# A nanobody against UPF0102 protein AFM12_07820

The target was UPF0102 protein AFM12_07820 from Spirosomataceae.

Target sequence: MAKNKRKVGEKGEQWAVDFLVAKGYEIIERNYQASRYEIDIIARQGEWLVFVEVKLRGDQDHGLPEDNAGKAKQNFLIKGADIYLNQNDWDGKVRFDLIAITVRPFEIVHFEDAFY

Starting nanobody, numbered sequentially: QVQLVESGGGLVQPGGRLRLSCAASGFTFEDMFLQWYRQSPGTERELVAAIAPFGSSADYGDSVKGRFTISRDNAKTTVYLEMNSLKPEDTATYYCSAVFQGRIYWGRGTQVTVSS

Computed backbone of the complex, before any changes:
């Protein structure tokens, strides 16, 4: 069970990376860790530096309500991004995106500027 | 190694139609993100259309929405671009591309010229 969840998560991240590359993004970092904070994908598109959270659902017939764990992870992402920006001079714009992926049937949705 | 070969370009009158084809060989086609890009001299390549793995969703550039349709035939390992209501500003070299495991692969391009 834990092994399958990790393998599905790695596949989801790869799909999100490939999706972004297909749309012309440059991938800067994957699985960036700073202190206890994680960022799934850091990408660049023109003047935008984009911090991306990937959500993967393996089964379409189970709808989940919005949960507070999602907001907590988004706050961790924002803090990780602050550390990244302090360590890397960036004078352009910054954006936080969400990529949501489901697998049965396969669907990928990109929410630009999804949180702050 | 992924190889992509475009065909179907040519000269067409404004308001006309063309169907571009891109034959792919190499890795698992159905797992690839597939795209059409175009480029006019002196400009950067711009995304025209993209189709997700398994044909589940498609995205289009704003200038071609409603006029162009991307599709894929996994059995023939071919991606298509149906181009309707062509305008002179659609004149460009059209490139097929594929993304797999973080790498983008490009075809050599096919010329489309829309002129009265």

Every structure, and every verdict on whether binding rose, fell or held, was computed rather than measured.

## CDR1, CDR2 and the target's Phe106 loop

Trial 1 was Q35I/P53W. The binder's Gln35 had rested against target Ala22, and its Pro53 against target Phe106. Relative to the starting design, predicted binding deteriorated sharply. No reliable pose emerged; tryptophan may have been too bulky for the proline's place.

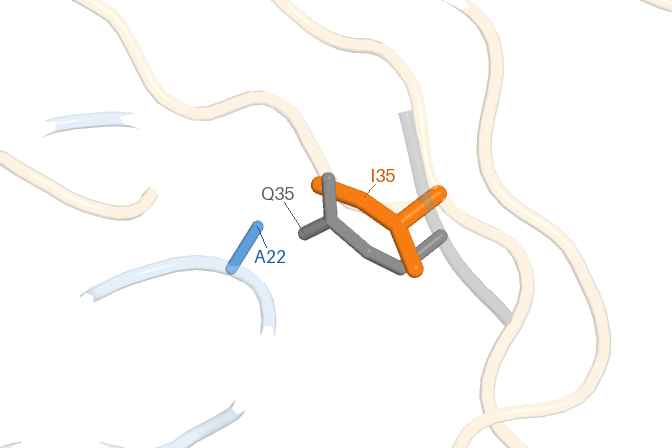
Q35I beside target Ala22, with the old side chain gray, the new one orange and target residues blue. Dashes in these pictures mark polar contacts in a single prediction; some don't hold up in repeat predictions, and the text doesn't count them.

Trial 2 was D31E/A52T. Binder Asp31 had no steady partner, while Ala52 grazed target Phe106 and Ile108. By the model's reckoning, the variant was a stronger binder, and it became the working design. Glu31 just reached target Lys11, and Thr52 kept alanine's light contacts. The longer acid may have brought opposite charges closer, though neither swap was tested alone.

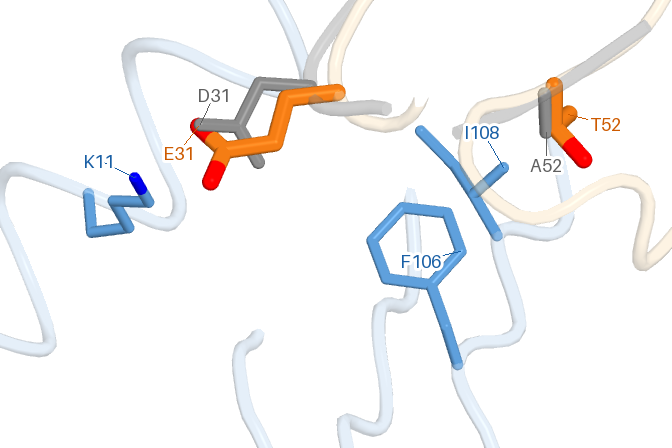
D31E and A52T with target Lys11, Phe106 and Ile108.

Trial 3, F54D/S56T, changed binder Phe54, which lay against target Phe106, and Ser56, which hydrogen-bonded to that residue's backbone. With these swaps in, predicted affinity fell steeply. Asp54 still met the ring, but Thr56 lost the hydrogen bond, and a salt bridge from binder Asp59 to target Lys23 disappeared. A carboxylate was probably a poor partner for an aromatic surface.

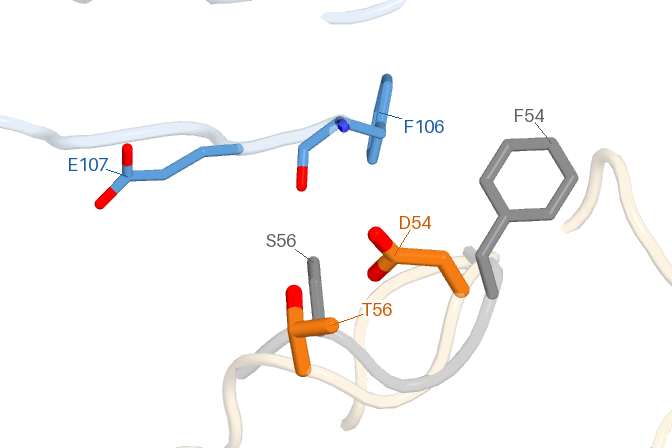
F54D and S56T with target Phe106 and Glu107.

## The face of the target helix

Trial 4 was F33R/V99Y. Binder Phe33 had covered target Trp15, Asp18, Phe19 and Ala22, and Val99 had sat against target Asp18, Val21 and Ala22. Predicted binding dropped far below the working design's. The complex could not be placed with confidence, perhaps because a charge and a large ring disrupted close, mostly nonpolar packing.

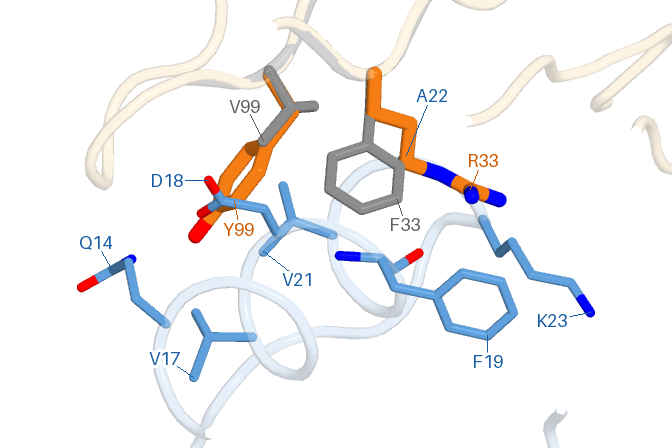
F33R and V99Y overlaid on the earlier pose, near target Asp18, Phe19, Val21 and Ala22.

Trial 5 combined Q35F/S56H/V99K/Q101H. Binder Gln35 and Val99 had flanked target Ala22, Ser56 had bonded to target Phe106, and the Gln101 backbone had hydrogen-bonded to target Asp18. The model judged this a much weaker binder. It found no dependable pose, and lysine in valine's snug site was one of several possible causes.

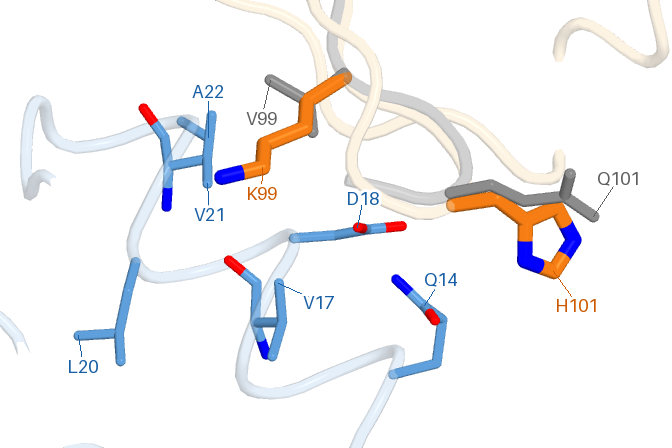
V99K and Q101H overlaid on the earlier pose, near target Gln14, Asp18, Val21 and Ala22.

Trial 6 was Q35R/S57A/V99P/G102S. Besides the helix contacts of binder Gln35 and Val99, it altered Ser57, which brushed target Ile108, and Gly102, whose backbone bonded to target Asp18. Expected affinity fell a long way. The pose was again uncertain. Proline and the loss of glycine could both have reshaped CDR3.

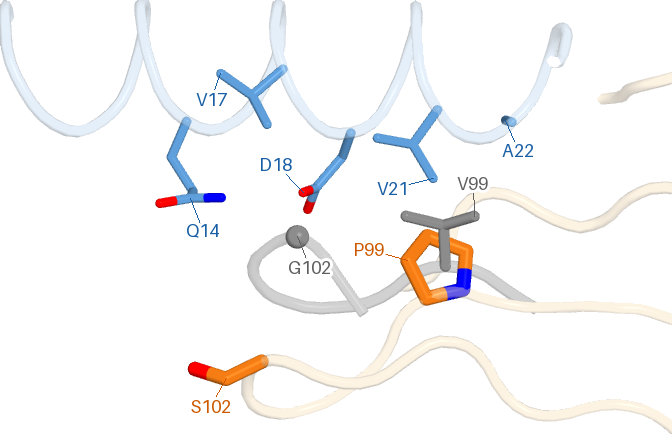
V99P and G102S overlaid on the earlier pose, near target Asp18, Val21 and Ala22.

Trial 7, Q35I/G102K, revisited binder Gln35, at target Ala22, and Gly102, at target Asp18. Against the working design, computed binding worsened greatly. Yet Ile35 still met Ala22, and Lys102 kept the backbone bond while adding contact with target Val17. The Asp59 bridge to target Lys23 was lost, but the contacts did not clearly explain so large a drop.

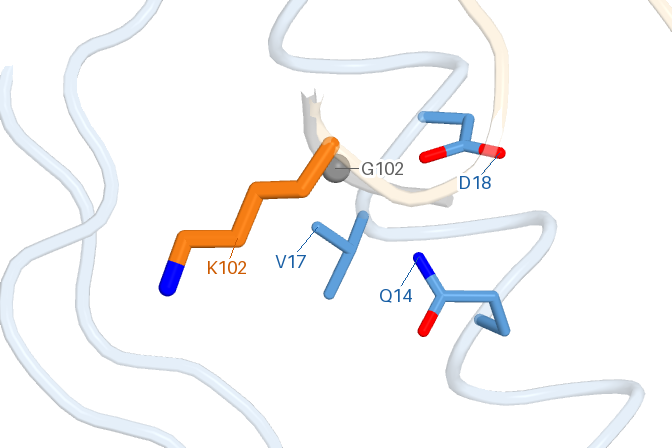
G102K with target Gln14, Val17 and Asp18.

Trial 8 was F33Y/T52N. Binder Phe33 had spanned the helix from target Trp15 to Ala22, and Thr52 had skimmed target Phe106 and Ile108. The variant was predicted to be a far weaker binder. Tyr33 lost Trp15, and Asn52 leaned on Phe106, while binder Pro53 lost that ring and Asp59 its salt bridge. Added polarity may have suited this greasy patch poorly.

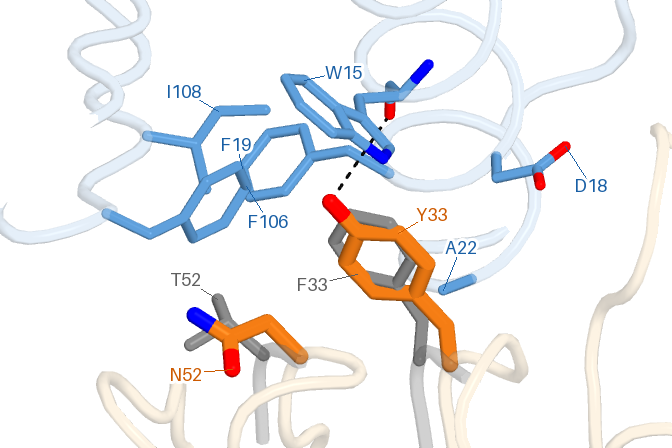
F33Y and T52N with target Trp15, Asp18, Phe19, Ala22, Phe106 and Ile108.

## The patch between helix and strand

Trial 9 was T52I/S56G/R103K/I104R. Binder Thr52 had only light contacts, Ser56 bonded to the target Phe106 backbone, Arg103 had no steady partner, and Ile104 grazed target Val21. With these swaps, predicted affinity rose, and all were carried forward. Ile52 packed against target Phe19, Phe106 and Glu107, and Arg104 hydrogen-bonded to the Val21 backbone, while Gly56 and Lys103 made no lasting contact.

Fuller nonpolar packing and the new bond were plausible, unseparated contributors. The Ser56 bond, the Asp59 bridge and Phe33's contact with target Ala22 all vanished, so none appeared essential.

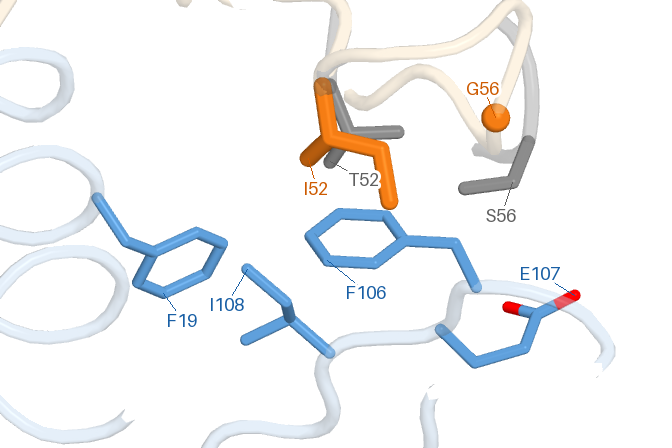
T52I and S56G with target Phe19, Phe106, Glu107 and Ile108.

Trial 10 was I52A/F54G/G56S/F100R. Binder Ile52 and Phe54 had both pressed on target Phe106, Gly56 was free, and Phe100 brushed target Asp18. Relative to the new working design, modelled binding deteriorated badly. Ala52 barely reached the target, Gly54 lost contact, and Arg100 only grazed Asp18. Ser56 regained its bond and binder Ser57 added one to the target Ile108 backbone, but these apparently could not replace the lost packing.

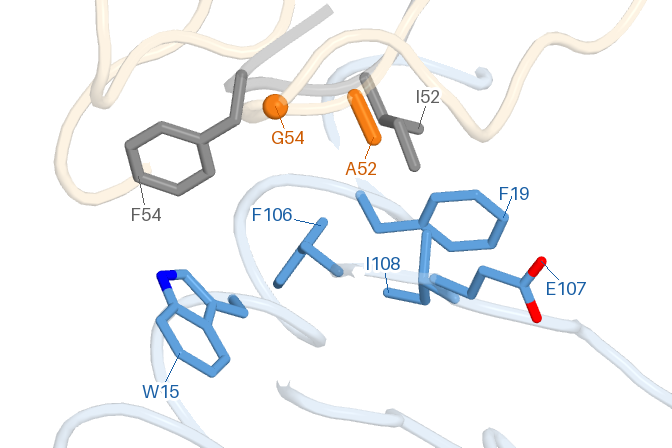
I52A and F54G with target Trp15, Phe19, Phe106, Glu107 and Ile108.

Trial 11 was M32R/I52A/F100R/K103V. Binder Met32 and Lys103 had no steady partners, Ile52 lay on target Phe19, Phe106 and Glu107, and Phe100 skimmed target Asp18. By the model's estimate, this was a much weaker binder. Ala52 and Val103 held no contact, and both arginines merely brushed Asp18. Losing isoleucine's bulk probably hurt, and positive charge near the acid brought no salt bridge.

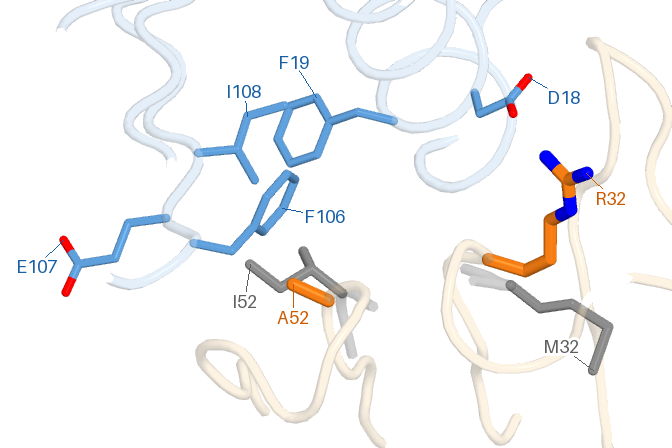
M32R and I52A with target Asp18, Phe19, Phe106, Glu107 and Ile108.

## Around the target's Asp18

Trial 12 was M32A/F100G. Binder Met32 had made no steady contact, and Phe100 only a marginal one with target Asp18. Once both were swapped, predicted affinity rose, making this the working design. Neither new residue gained a contact. Instead, binder Phe33 regained target Ala22, Gln35 bonded to its backbone, and Phe54 reached target Trp15. Binder Tyr37 lost its bond to Ala22, and Ile52 left target Phe19 and Glu107. Trimming idle bulk may have let the loops settle differently.

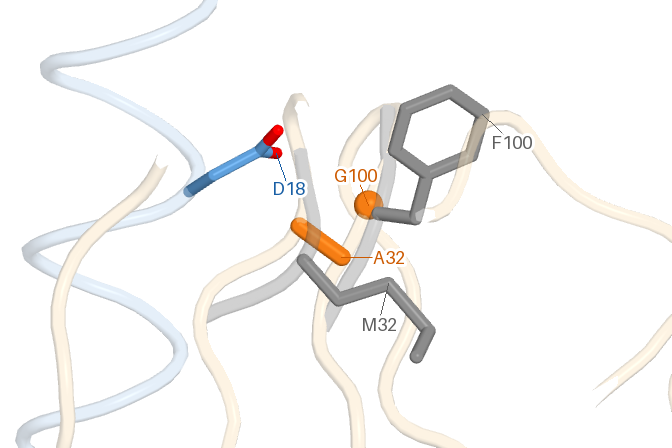
M32A and F100G with target Asp18.

Trial 13 was P53R/Q101L/G102L/R104I. Binder Pro53 had touched target Phe106, and Gln101 target Gln14. The Gln101 and Gly102 backbones had bonded to target Asp18, and Arg104 to the backbones of target Val21 and Ala22. Computed binding worsened markedly. No trustworthy pose remained. Isoleucine could not supply arginine's hydrogen bonds, and the leucines may have distorted CDR3.

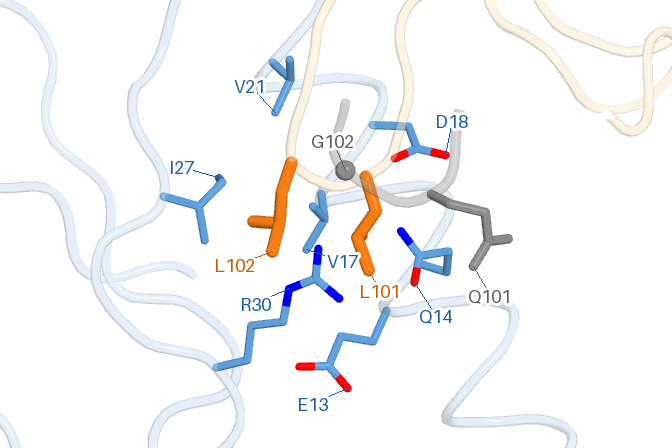
Q101L and G102L overlaid on the earlier pose, near target Gln14, Val17, Asp18 and Val21.

Trial 14, P53I/V99I, changed binder Pro53, on target Phe106, and Val99, on target Asp18, Val21 and Ala22. The model rated it a far weaker binder. Ile99 kept valine's partners and Ile53 added target Trp15, although binder Ile52 lost target Ile108. The contacts explained little; proline's rigidity or valine's exact size may have mattered.

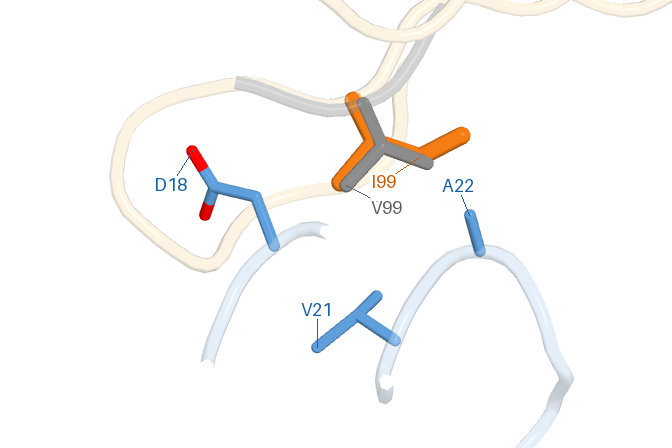
V99I with target Asp18, Val21 and Ala22.

## The aromatic contacts and their neighbors

Trial 15 was F33R/F54I/S57L/G100N. Binder Phe33 had covered target Asp18, Phe19 and Ala22, and Phe54 target Trp15 and Phe106. Ser57 and Gly100 had grazed target Glu107 and Asp18, respectively. Expected affinity fell heavily. The model could not settle on a pose, plausibly because both aromatic anchors were gone.

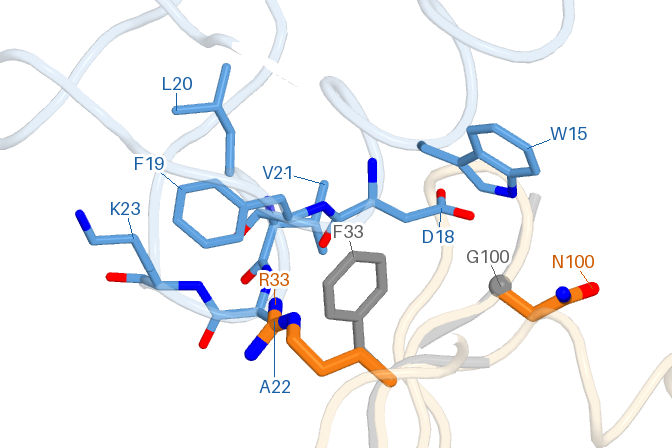
F33R and G100N overlaid on the earlier pose, near target Trp15, Asp18, Phe19 and Ala22.

Trial 16 was Q35I/I52V/P53V/G100N. Binder Gln35 had bonded to target Ala22, Ile52 had packed against target Phe106 and Ile108, Pro53 had shared Phe106, and Gly100 had brushed target Asp18. Predicted binding deteriorated greatly. Ile35 kept its packing but lost the bond, which binder Tyr37 took up. Both valines met Phe106, neither held Ile108, and Asn100 added nothing. Shorter reach and a lost hydrogen-bond donor may both have counted.

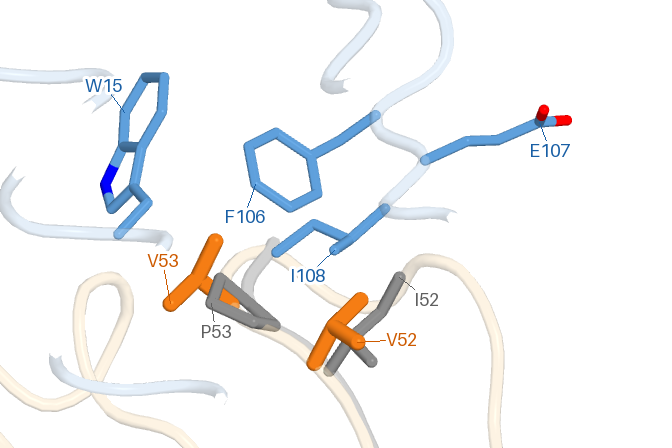
I52V and P53V with target Trp15, Phe106, Glu107 and Ile108.

Trial 17 was F33Y/I52H/P53R/Q101E. Binder Phe33 had lain on the helix, Ile52 and Pro53 on target Phe106, and Gln101 on target Gln14 and Asp18. By the model's reckoning, this was a much weaker binder. Tyr33 kept its partners, but His52 only grazed target Phe19. Arg53 lay on Phe106 and target Trp15, which binder Phe54 lost. Glu101 kept its backbone bond but left Gln14, and its charge may have been unwelcome near Asp18.

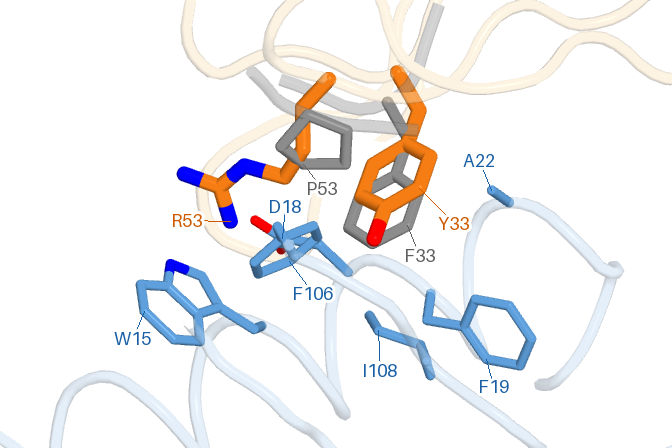
F33Y and P53R with target Trp15, Asp18, Phe19, Ala22, Phe106 and Ile108.

## What the target asks of a binder

The best design came from trial 12 and carried D31E/M32A/A52I/S56G/F100G/R103K/I104R. It had a confidently modelled interface and was predicted to bind far better than the start.

Final sequence: QVQLVESGGGLVQPGGRLRLSCAASGFTFEEAFLQWYRQSPGTERELVAAIIPFGGSADYGDSVKGRFTISRDNAKTTVYLEMNSLKPEDTATYYCSAVGQGKRYWGRGTQVTVSS

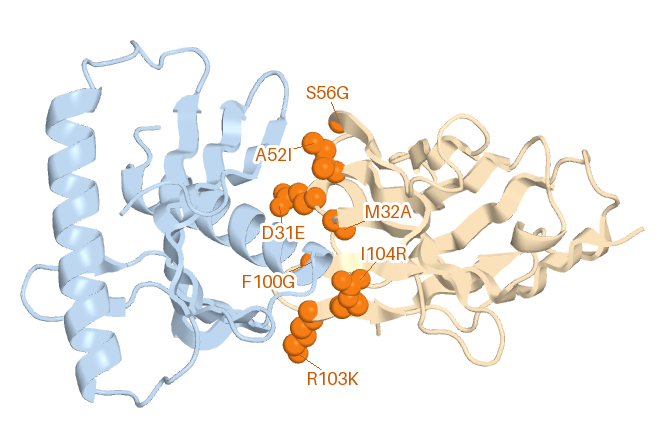
The final complex, with the target pale blue, the binder pale orange and side chains that differ from the start as orange spheres.

The predictions favored nonpolar packing on two neighboring surfaces. On the target helix, binder Phe33 covered Asp18, Phe19 and Ala22, and compact Val99 fitted against Asp18, Val21 and Ala22. Around target Phe106, they favored binder Ile52, which also reached target Ile108, rigid Pro53, and aromatic Phe54, which also reached target Trp15.

The favored polar contacts ringed this core: binder Glu31 in a salt bridge with target Lys11, Gln35 and Arg104 bonded to the helix backbone around target Ala22, and the Gln101 and Gly102 backbones bonded to target Asp18. Small residues were favored at binder positions 32 and 100, and glycine was acceptable at 56.

The predictions disfavored variants that put charged or polar groups into the core, shrank Ile52, or replaced Gln35, Pro53, Val99 or Gly102. Because swaps always came in groups, these preferences were inferences rather than isolated effects.